The target is a plasmid stabilization protein from unclassified Chloroflexota.

Here is its sequence: MSGGRYRVELAPAAQRQLRKLPPGVAAGLRGPILALALEPRPPGATKLETSDFWRIRIGDIRVIYAIDDADAIVIVLRVARRSESTYRRVP

And here is our starting minibinder: QPPDEIAEIVENLAHGARQFGLTANDPEALREILRAARDALARRRGITDGKLPLYLEIRGRVREVTFQSEDEFVDVLLPALEKELQ

This is the structural model for those sequences.
């Protein structure tokens, strides 16, 4: 498979959540999110406990996404400020 | 022949950049995206010397082009990314 050649899609919920963030915060997310097109499993990415979903953290923001390796698509599902519980790493 | 990796990277990043509402009029944001993409790709390939080889099609032939630095990668790809966003 051609590594590093994924298409990044923002799901409607993620788009709405990005629009609710302060513009400076949302601007800081573009690079790390779009870099998933080149490496969907970067250092610091955590596969969530009982799902096929992944999480990265960018400062105070967590990004939840799915990886479809067969179609080479990354789907960003949620973009939200963390809560106290979401800072805990899932093994 | 191997695929035109540079064209694919530019196309995928343009697709993502549009979803953030970026255009060719946002060159500093596009540079930041290109730096992040370059770093991710270099890391994925285990490159530690800053030299990134990529395939590029020129006149129907695909050849390997090695970018010697992050700045070179960004400066070369930015015009192509801007064109895709126009």
């Amino acid at each position: 498979m051609s590594g590093g050649r994924y298409r990044v899609e923002l799901a409607p919920a993620a788009q709405r959540q990005l629009r609710k963030l302060p513009p400076g915060v949302a601007a800081g997310l573009r690079g790390p999110i779009l870099a998933l097109a080149l490496e969907p499993r970067p250092p610091g990415a955590t596969k969530l406990e009982t799902s096929d979903f992944w999480r990265i953290r960018i400062g105070d923001i967590r990004v939840i996404y799915a990886i479809d390796d067969a179609d080479a698509i990354v789907i960003v599902l949620r973009v939200a400020r963390r809560s106290e519980s979401t800072y805990r790493r899932v093994p | 022949q191997p695929p035109d990796e540079i064209a694919e990277i530019v196309e995928n990043l343009a697709h993502g950049a549009r979803q953030f509402g970026l255009t060719a009029n946002d060159p500093e944001a596009l540079r930041e995206i290109l730096r992040a993409a370059r770093d991710a790709l270099a890391r994925r390939r285990g490159i530690t010397d800053g030299k990134l080889p990529l395939y590029l099609e020129i006149r129907g032939r695909v050849r390997e082009v090695t970018f010697q630095s992050e700045d070179e990668f960004v400066d070369v790809l930015l015009p192509a990314l801007e064109k895709e966003l126009q």

Every structure and every effect on binding here comes from prediction, not from laboratory measurement.

Taken on its own, our first substitution in the binder, Leu77Ile, is predicted to disfavor binding. Neither side chain keeps a contact with the target from this spot in helix 3, so the interface offers no explanation. The starting design remains our reference, the best design so far, from which each variant is made.

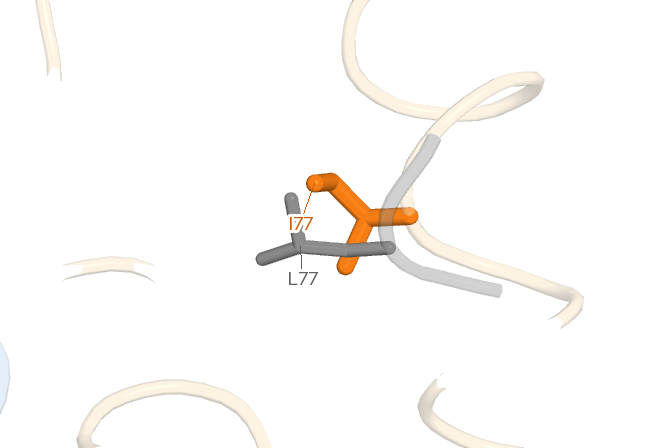
Leu77Ile, with the old side chain gray and the new one orange; target residues, blue in these close-ups, are too distant to appear here. Throughout, dashed lines are the polar contacts of just the one model drawn; the description keeps to bonds found in a majority of the models.

Once Phe20Tyr is made, the binder is expected to grip the target far more loosely than the reference does. Phe20, in helix 1, nestles among the target's Leu10, Leu18, Arg30, Ile33 and Leu34, whereas the tyrosine variant cannot be placed reliably. Presumably this largely nonpolar pocket tolerates the added hydroxyl poorly.

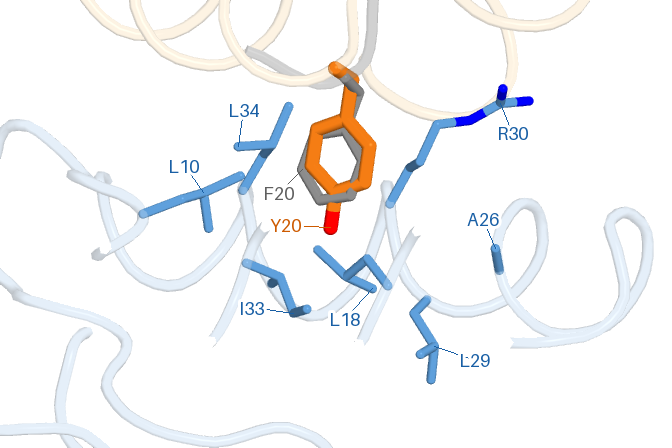
Phe20Tyr, with target residues including Leu10, Leu18, Arg30, Ile33 and Leu34.

Carrying Pro3Gln, Asn12Gln and Gln19Arg, the variant is predicted to be a much weaker binder, with no dependable docking arrangement. In the reference, Pro3 and Asn12 only graze the target, while Gln19 in helix 1 hydrogen-bonds to the backbone of the target's Val8 and Leu10. That makes Gln19Arg a suspect, though the substitutions come together.

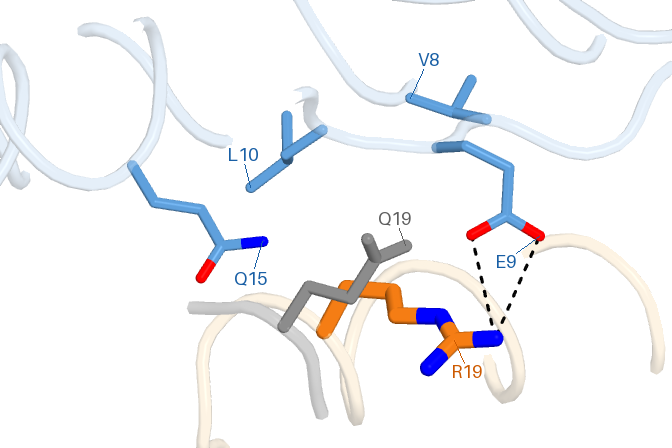
Gln19Arg beside the target's Val8, Glu9, Leu10 and Gln15.

What is modeled next is Glu8Trp, and it appears to leave binding about the same. This helix 1 position gives up a salt bridge to the target's Arg5, but tryptophan lies against both that arginine and the target's Leu38. Among other shifts, the salt bridge to the target's Glu39 passes from binder Arg44 to Arg43. Gains and losses may cancel, and Glu8 stays.

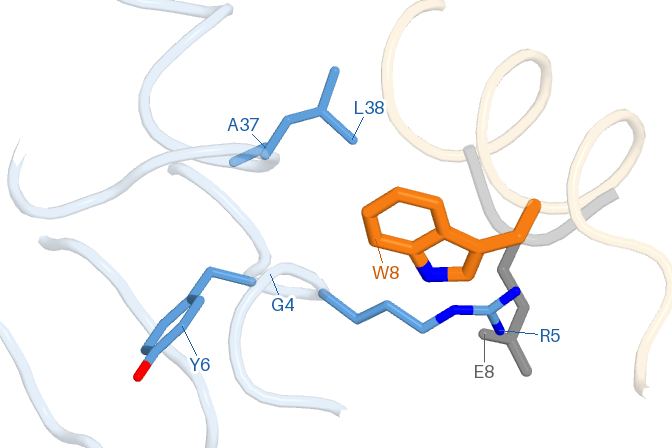
Glu8Trp, with target residues including Arg5, Tyr6 and Leu38.

By itself, Pro3Gln appears binding-neutral in the prediction and is not kept. This loop position loses only a glancing contact with the target's Arg5. We can infer that the earlier triple substitution suffers mainly at binder position 12, position 19 or both.

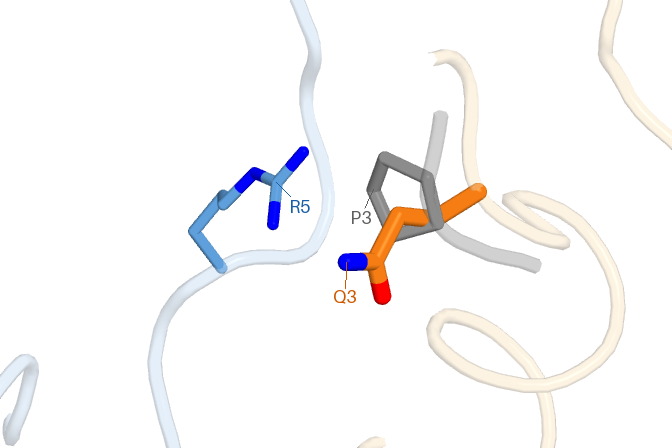
Pro3Gln near the target's Arg5.

With Leu22Tyr in place, the binder is expected to hold the target far more loosely. Leu22, in the loop after helix 1, rests against the target's Arg30; with tyrosine, no convincing complex emerges. A large, rigid ring may not fit where leucine does.

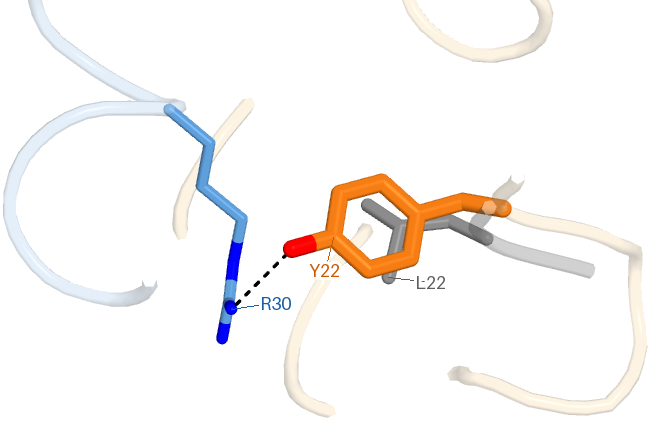
Leu22Tyr beside the target's Arg30.

Bearing Gln19Lys and Phe20Val, the design is computed to be a much weaker binder, and its position on the target becomes uncertain. Lysine lacks the amide that bonds to the target's backbone, and valine is probably too small for the phenylalanine's pocket. We cannot apportion the loss between them.

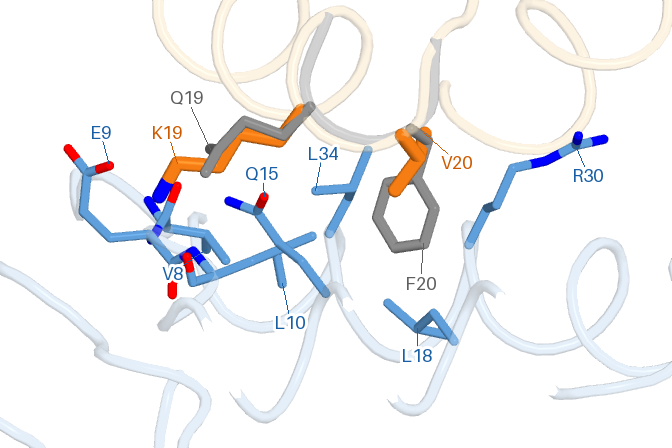
Phe20Val and Gln19Lys laid onto the reference pose, with target residues including Val8, Leu10, Leu18 and Leu34.

The substitution modeled now is Glu8Tyr, and it seems to leave binding essentially unaffected. The salt bridge to the target's Arg5 again goes, while tyrosine leans on the target's Gly4 and Arg5 and hydrogen-bonds to its Gly3 backbone. The bridge looks replaceable, but the reference is unchanged.

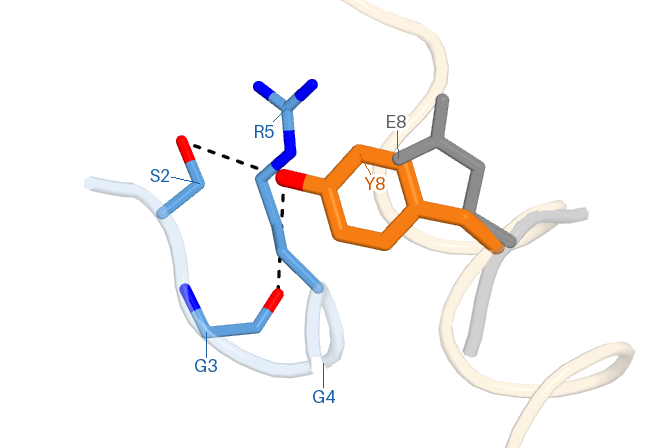
Glu8Tyr with the target's Ser2, Gly3, Gly4 and Arg5.

Taken together, Pro27Ser and Ala80Leu are predicted to favor binding, and this variant becomes the reference. Position 27 is in helix 2 and position 80 in helix 3, and neither steadily touches the target before or after. An effect on the binder's own fold is conceivable, but the contacts do not explain the gain.

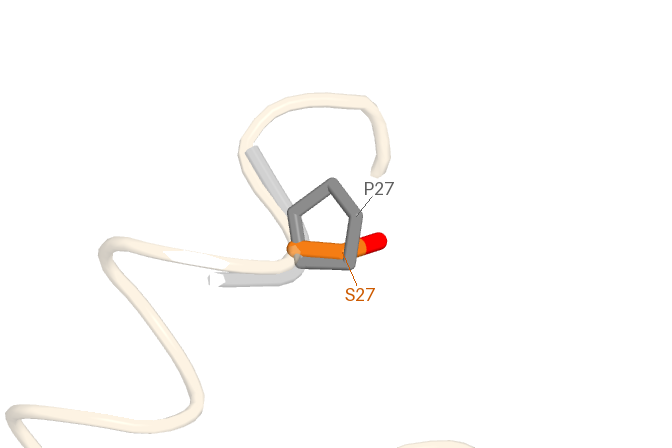
Pro27Ser, with no target residue near enough to draw.

Once Asn12Val is made, the binder is expected to grip more tightly. In the current reference, this helix 1 asparagine hydrogen-bonds to the backbone of the target's Tyr6; valine instead sits against the target's Tyr6 and Ala37. A compact nonpolar group may suit that patch better. Other contacts shift too: binder Arg43 gains a salt bridge to the target's Glu39, and binder Gln19 loses its bond to the target's Val8. Val12 is carried forward.

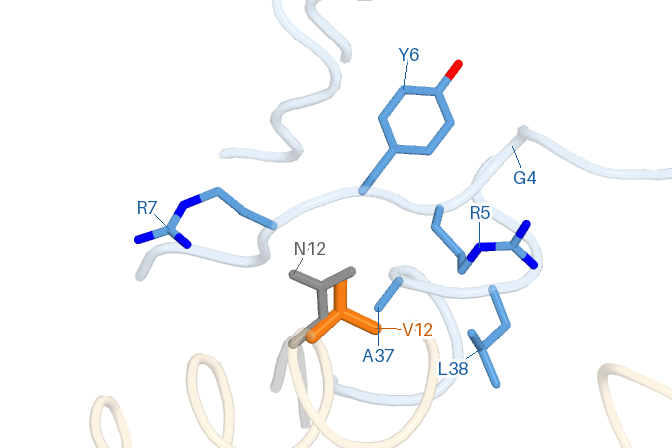
Asn12Val among target residues including Arg5, Tyr6 and Ala37.

Carrying Arg45Asn, the variant is predicted to be a stronger binder than the reference, and replaces it. Neither residue at this helix 2 position engages the target consistently. Nearby, binder Arg43 now also presses against the target's Glu39, so the benefit may be indirect.

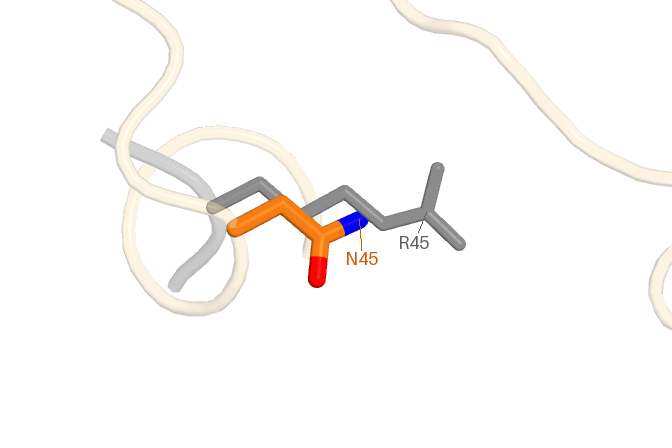
Arg45Asn, with no target residue within drawing distance.

What is modeled in this case is Gln19Lys with Ala37Leu, and the pair appears to impair binding severely. Lysine forms a salt bridge with the target's Glu9 but forfeits the hydrogen bond to its Leu10 backbone. In helix 2, leucine meets the target's Ala35, where alanine only brushes its Leu38. The binder shifts, and its Glu5 and Ile9 let go of the target's Arg5. Either substitution could be responsible, and the new salt bridge evidently does not compensate.

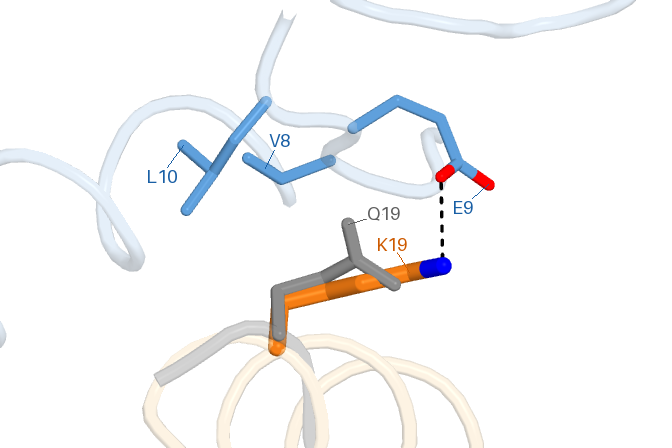
Gln19Lys beside the target's Val8, Glu9 and Leu10.

On its own, Glu32Asp is computed to be roughly neutral for binding. Both acidic residues merely skim the target's Gly31 from helix 2, so shortening the side chain probably changes little. Glu32 stays.

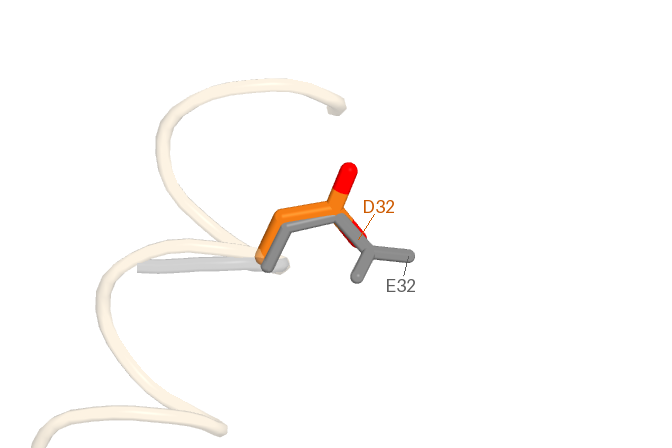
Glu32Asp, with no target residue close enough to show.

After Leu78Glu, the binder is expected to grip about as tightly as the reference does. This helix 3 position has no lasting contact with the target either way, which may be why a new charge is tolerated. The substitution is not retained.

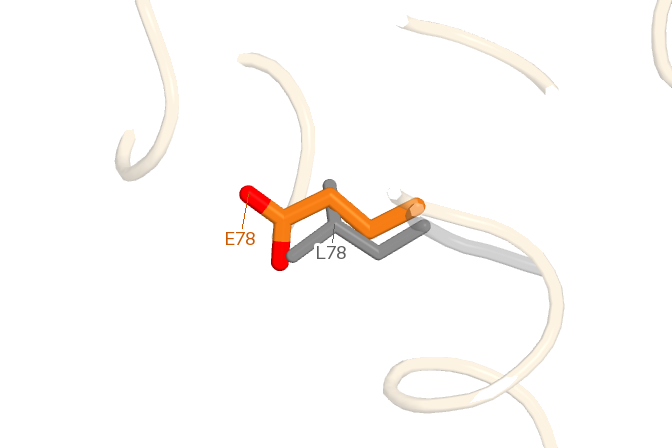
Leu78Glu, with the target too distant to draw.

With Ser27Pro, the variant is predicted to bind much like the reference, so serine stays. Neither residue holds a target contact. Because restoring proline costs nothing apparent, Ala80Leu becomes the likelier source of the earlier paired gain, although the background has since changed.

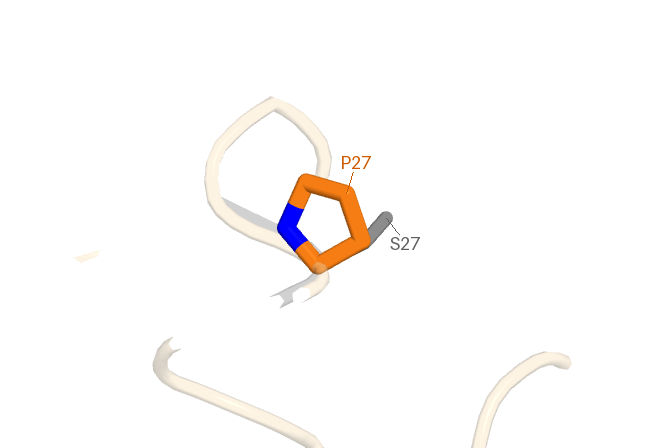
Ser27Pro, with no target residue in drawing range.

Here the modeled substitution is Leu22Ser, and it appears to impair binding greatly. Serine hardly reaches the target's Arg30, against which leucine rests, and binder Ile9 loses touch with the target's Arg5. Together with the tyrosine result, this suggests that the loop needs a medium-sized nonpolar side chain.

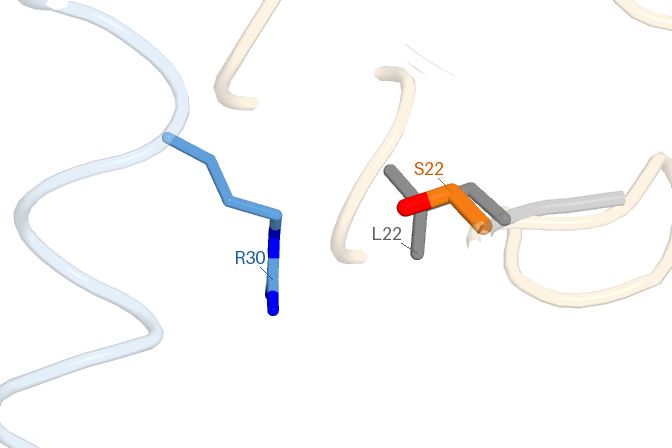
Leu22Ser near the target's Arg30.

Taken as a set, Glu5Asp, Gln19Ile and Arg43Leu are predicted to disfavor binding strongly. Each removes a polar interaction. The shorter Asp5 in helix 1 loses the salt bridge to the target's Arg5, Ile19 cannot hydrogen-bond to the target's Leu10 backbone, and Leu43 in helix 2 loses the salt bridge to the target's Glu39. Ile19 and Leu43 still lie against the target, so packing alone seems insufficient, though no single loss is isolated.

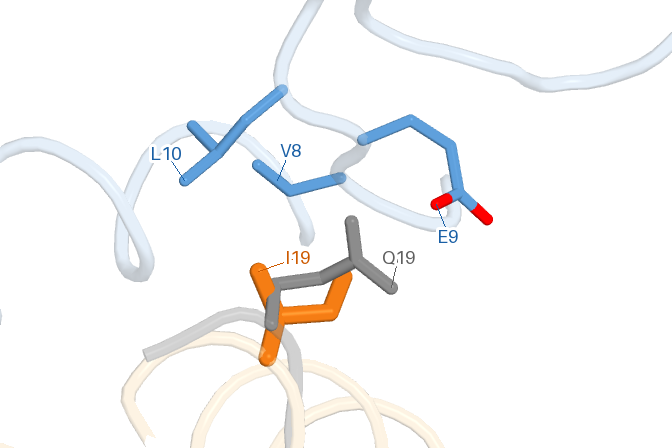
Gln19Ile with the target's Val8, Glu9 and Leu10.

Once Ile6Val, Ala36Ser and Arg44Ala are made, the binder is expected to grip more tightly, and all three are kept. Position 6 in helix 1 makes no steady contact either way. In helix 2, Ser36 rests on the target's Gly31 just as alanine does. Ala44 gives up arginine's hydrogen bond to the target's Leu38 backbone, while binder Ala40 gains contact with the target's Ala35. Perhaps the helix settles more snugly, but we cannot credit any one substitution.

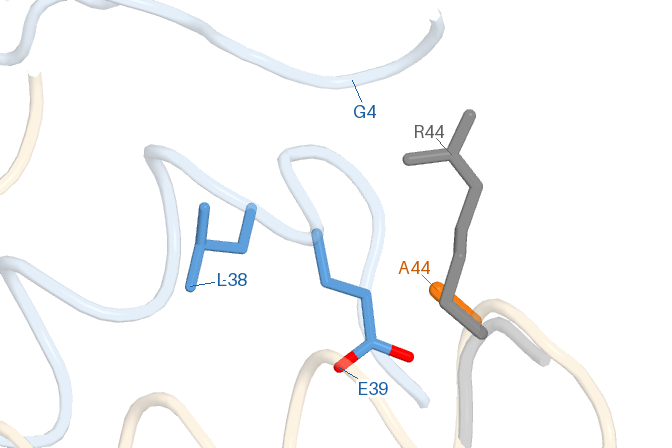
Arg44Ala near the target's Gly4, Leu38 and Glu39.

That variant is the best overall, predicted to bind far better than the starting design. It carries Ile6Val, Asn12Val, Pro27Ser, Ala36Ser, Arg44Ala, Arg45Asn and Ala80Leu, and its interface is modeled with confidence.

Here is its sequence: QPPDEVAEIVEVLAHGARQFGLTANDSEALREILRSARDALARANGITDGKLPLYLEIRGRVREVTFQSEDEFVDVLLPLLEKELQ

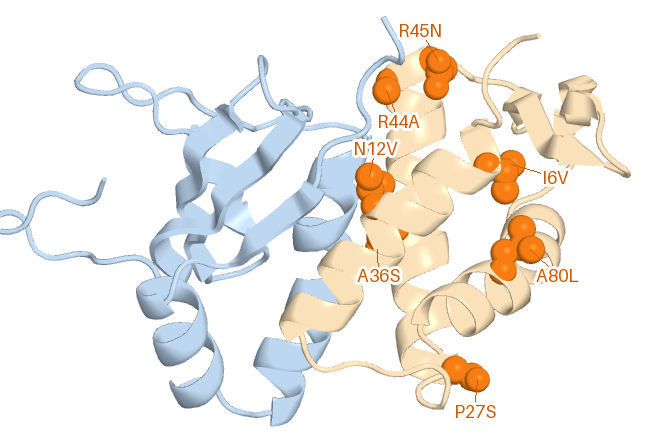
The whole final complex, with the target pale blue, the binder pale orange and side chains that differ from the start as orange spheres.

So what does this target want from a binder? The predictions favor a nonpolar center: Phe20 in the pocket around the target's Leu10, Leu18, Ile33 and Leu34, with the binder's Leu22 and Ile33 against the target's Arg30. They also favor a compact, nonpolar Val12 by the target's Tyr6 and Ala37, while the binder's Ile9 and Leu41 cover the target's Leu38.

Around that center, the favored design keeps specific polar partners. Its Gln19 bonds to the target's strand backbone, its His15 to the target's Glu9, its Glu5 and the more replaceable Glu8 to the target's Arg5, and its Arg43 to the target's Glu39. Small residues at binder positions 36 and 40 lie against the target's helix.

The predictions argue against tyrosine at binder position 20, and against either a bulky ring or a small polar group at 22. Every variant replacing Gln19 also fares much worse, though always alongside other substitutions. What they favor is preserving these anchors while exploring the edges and the positions away from the target, where gains can arise that contacts alone do not explain.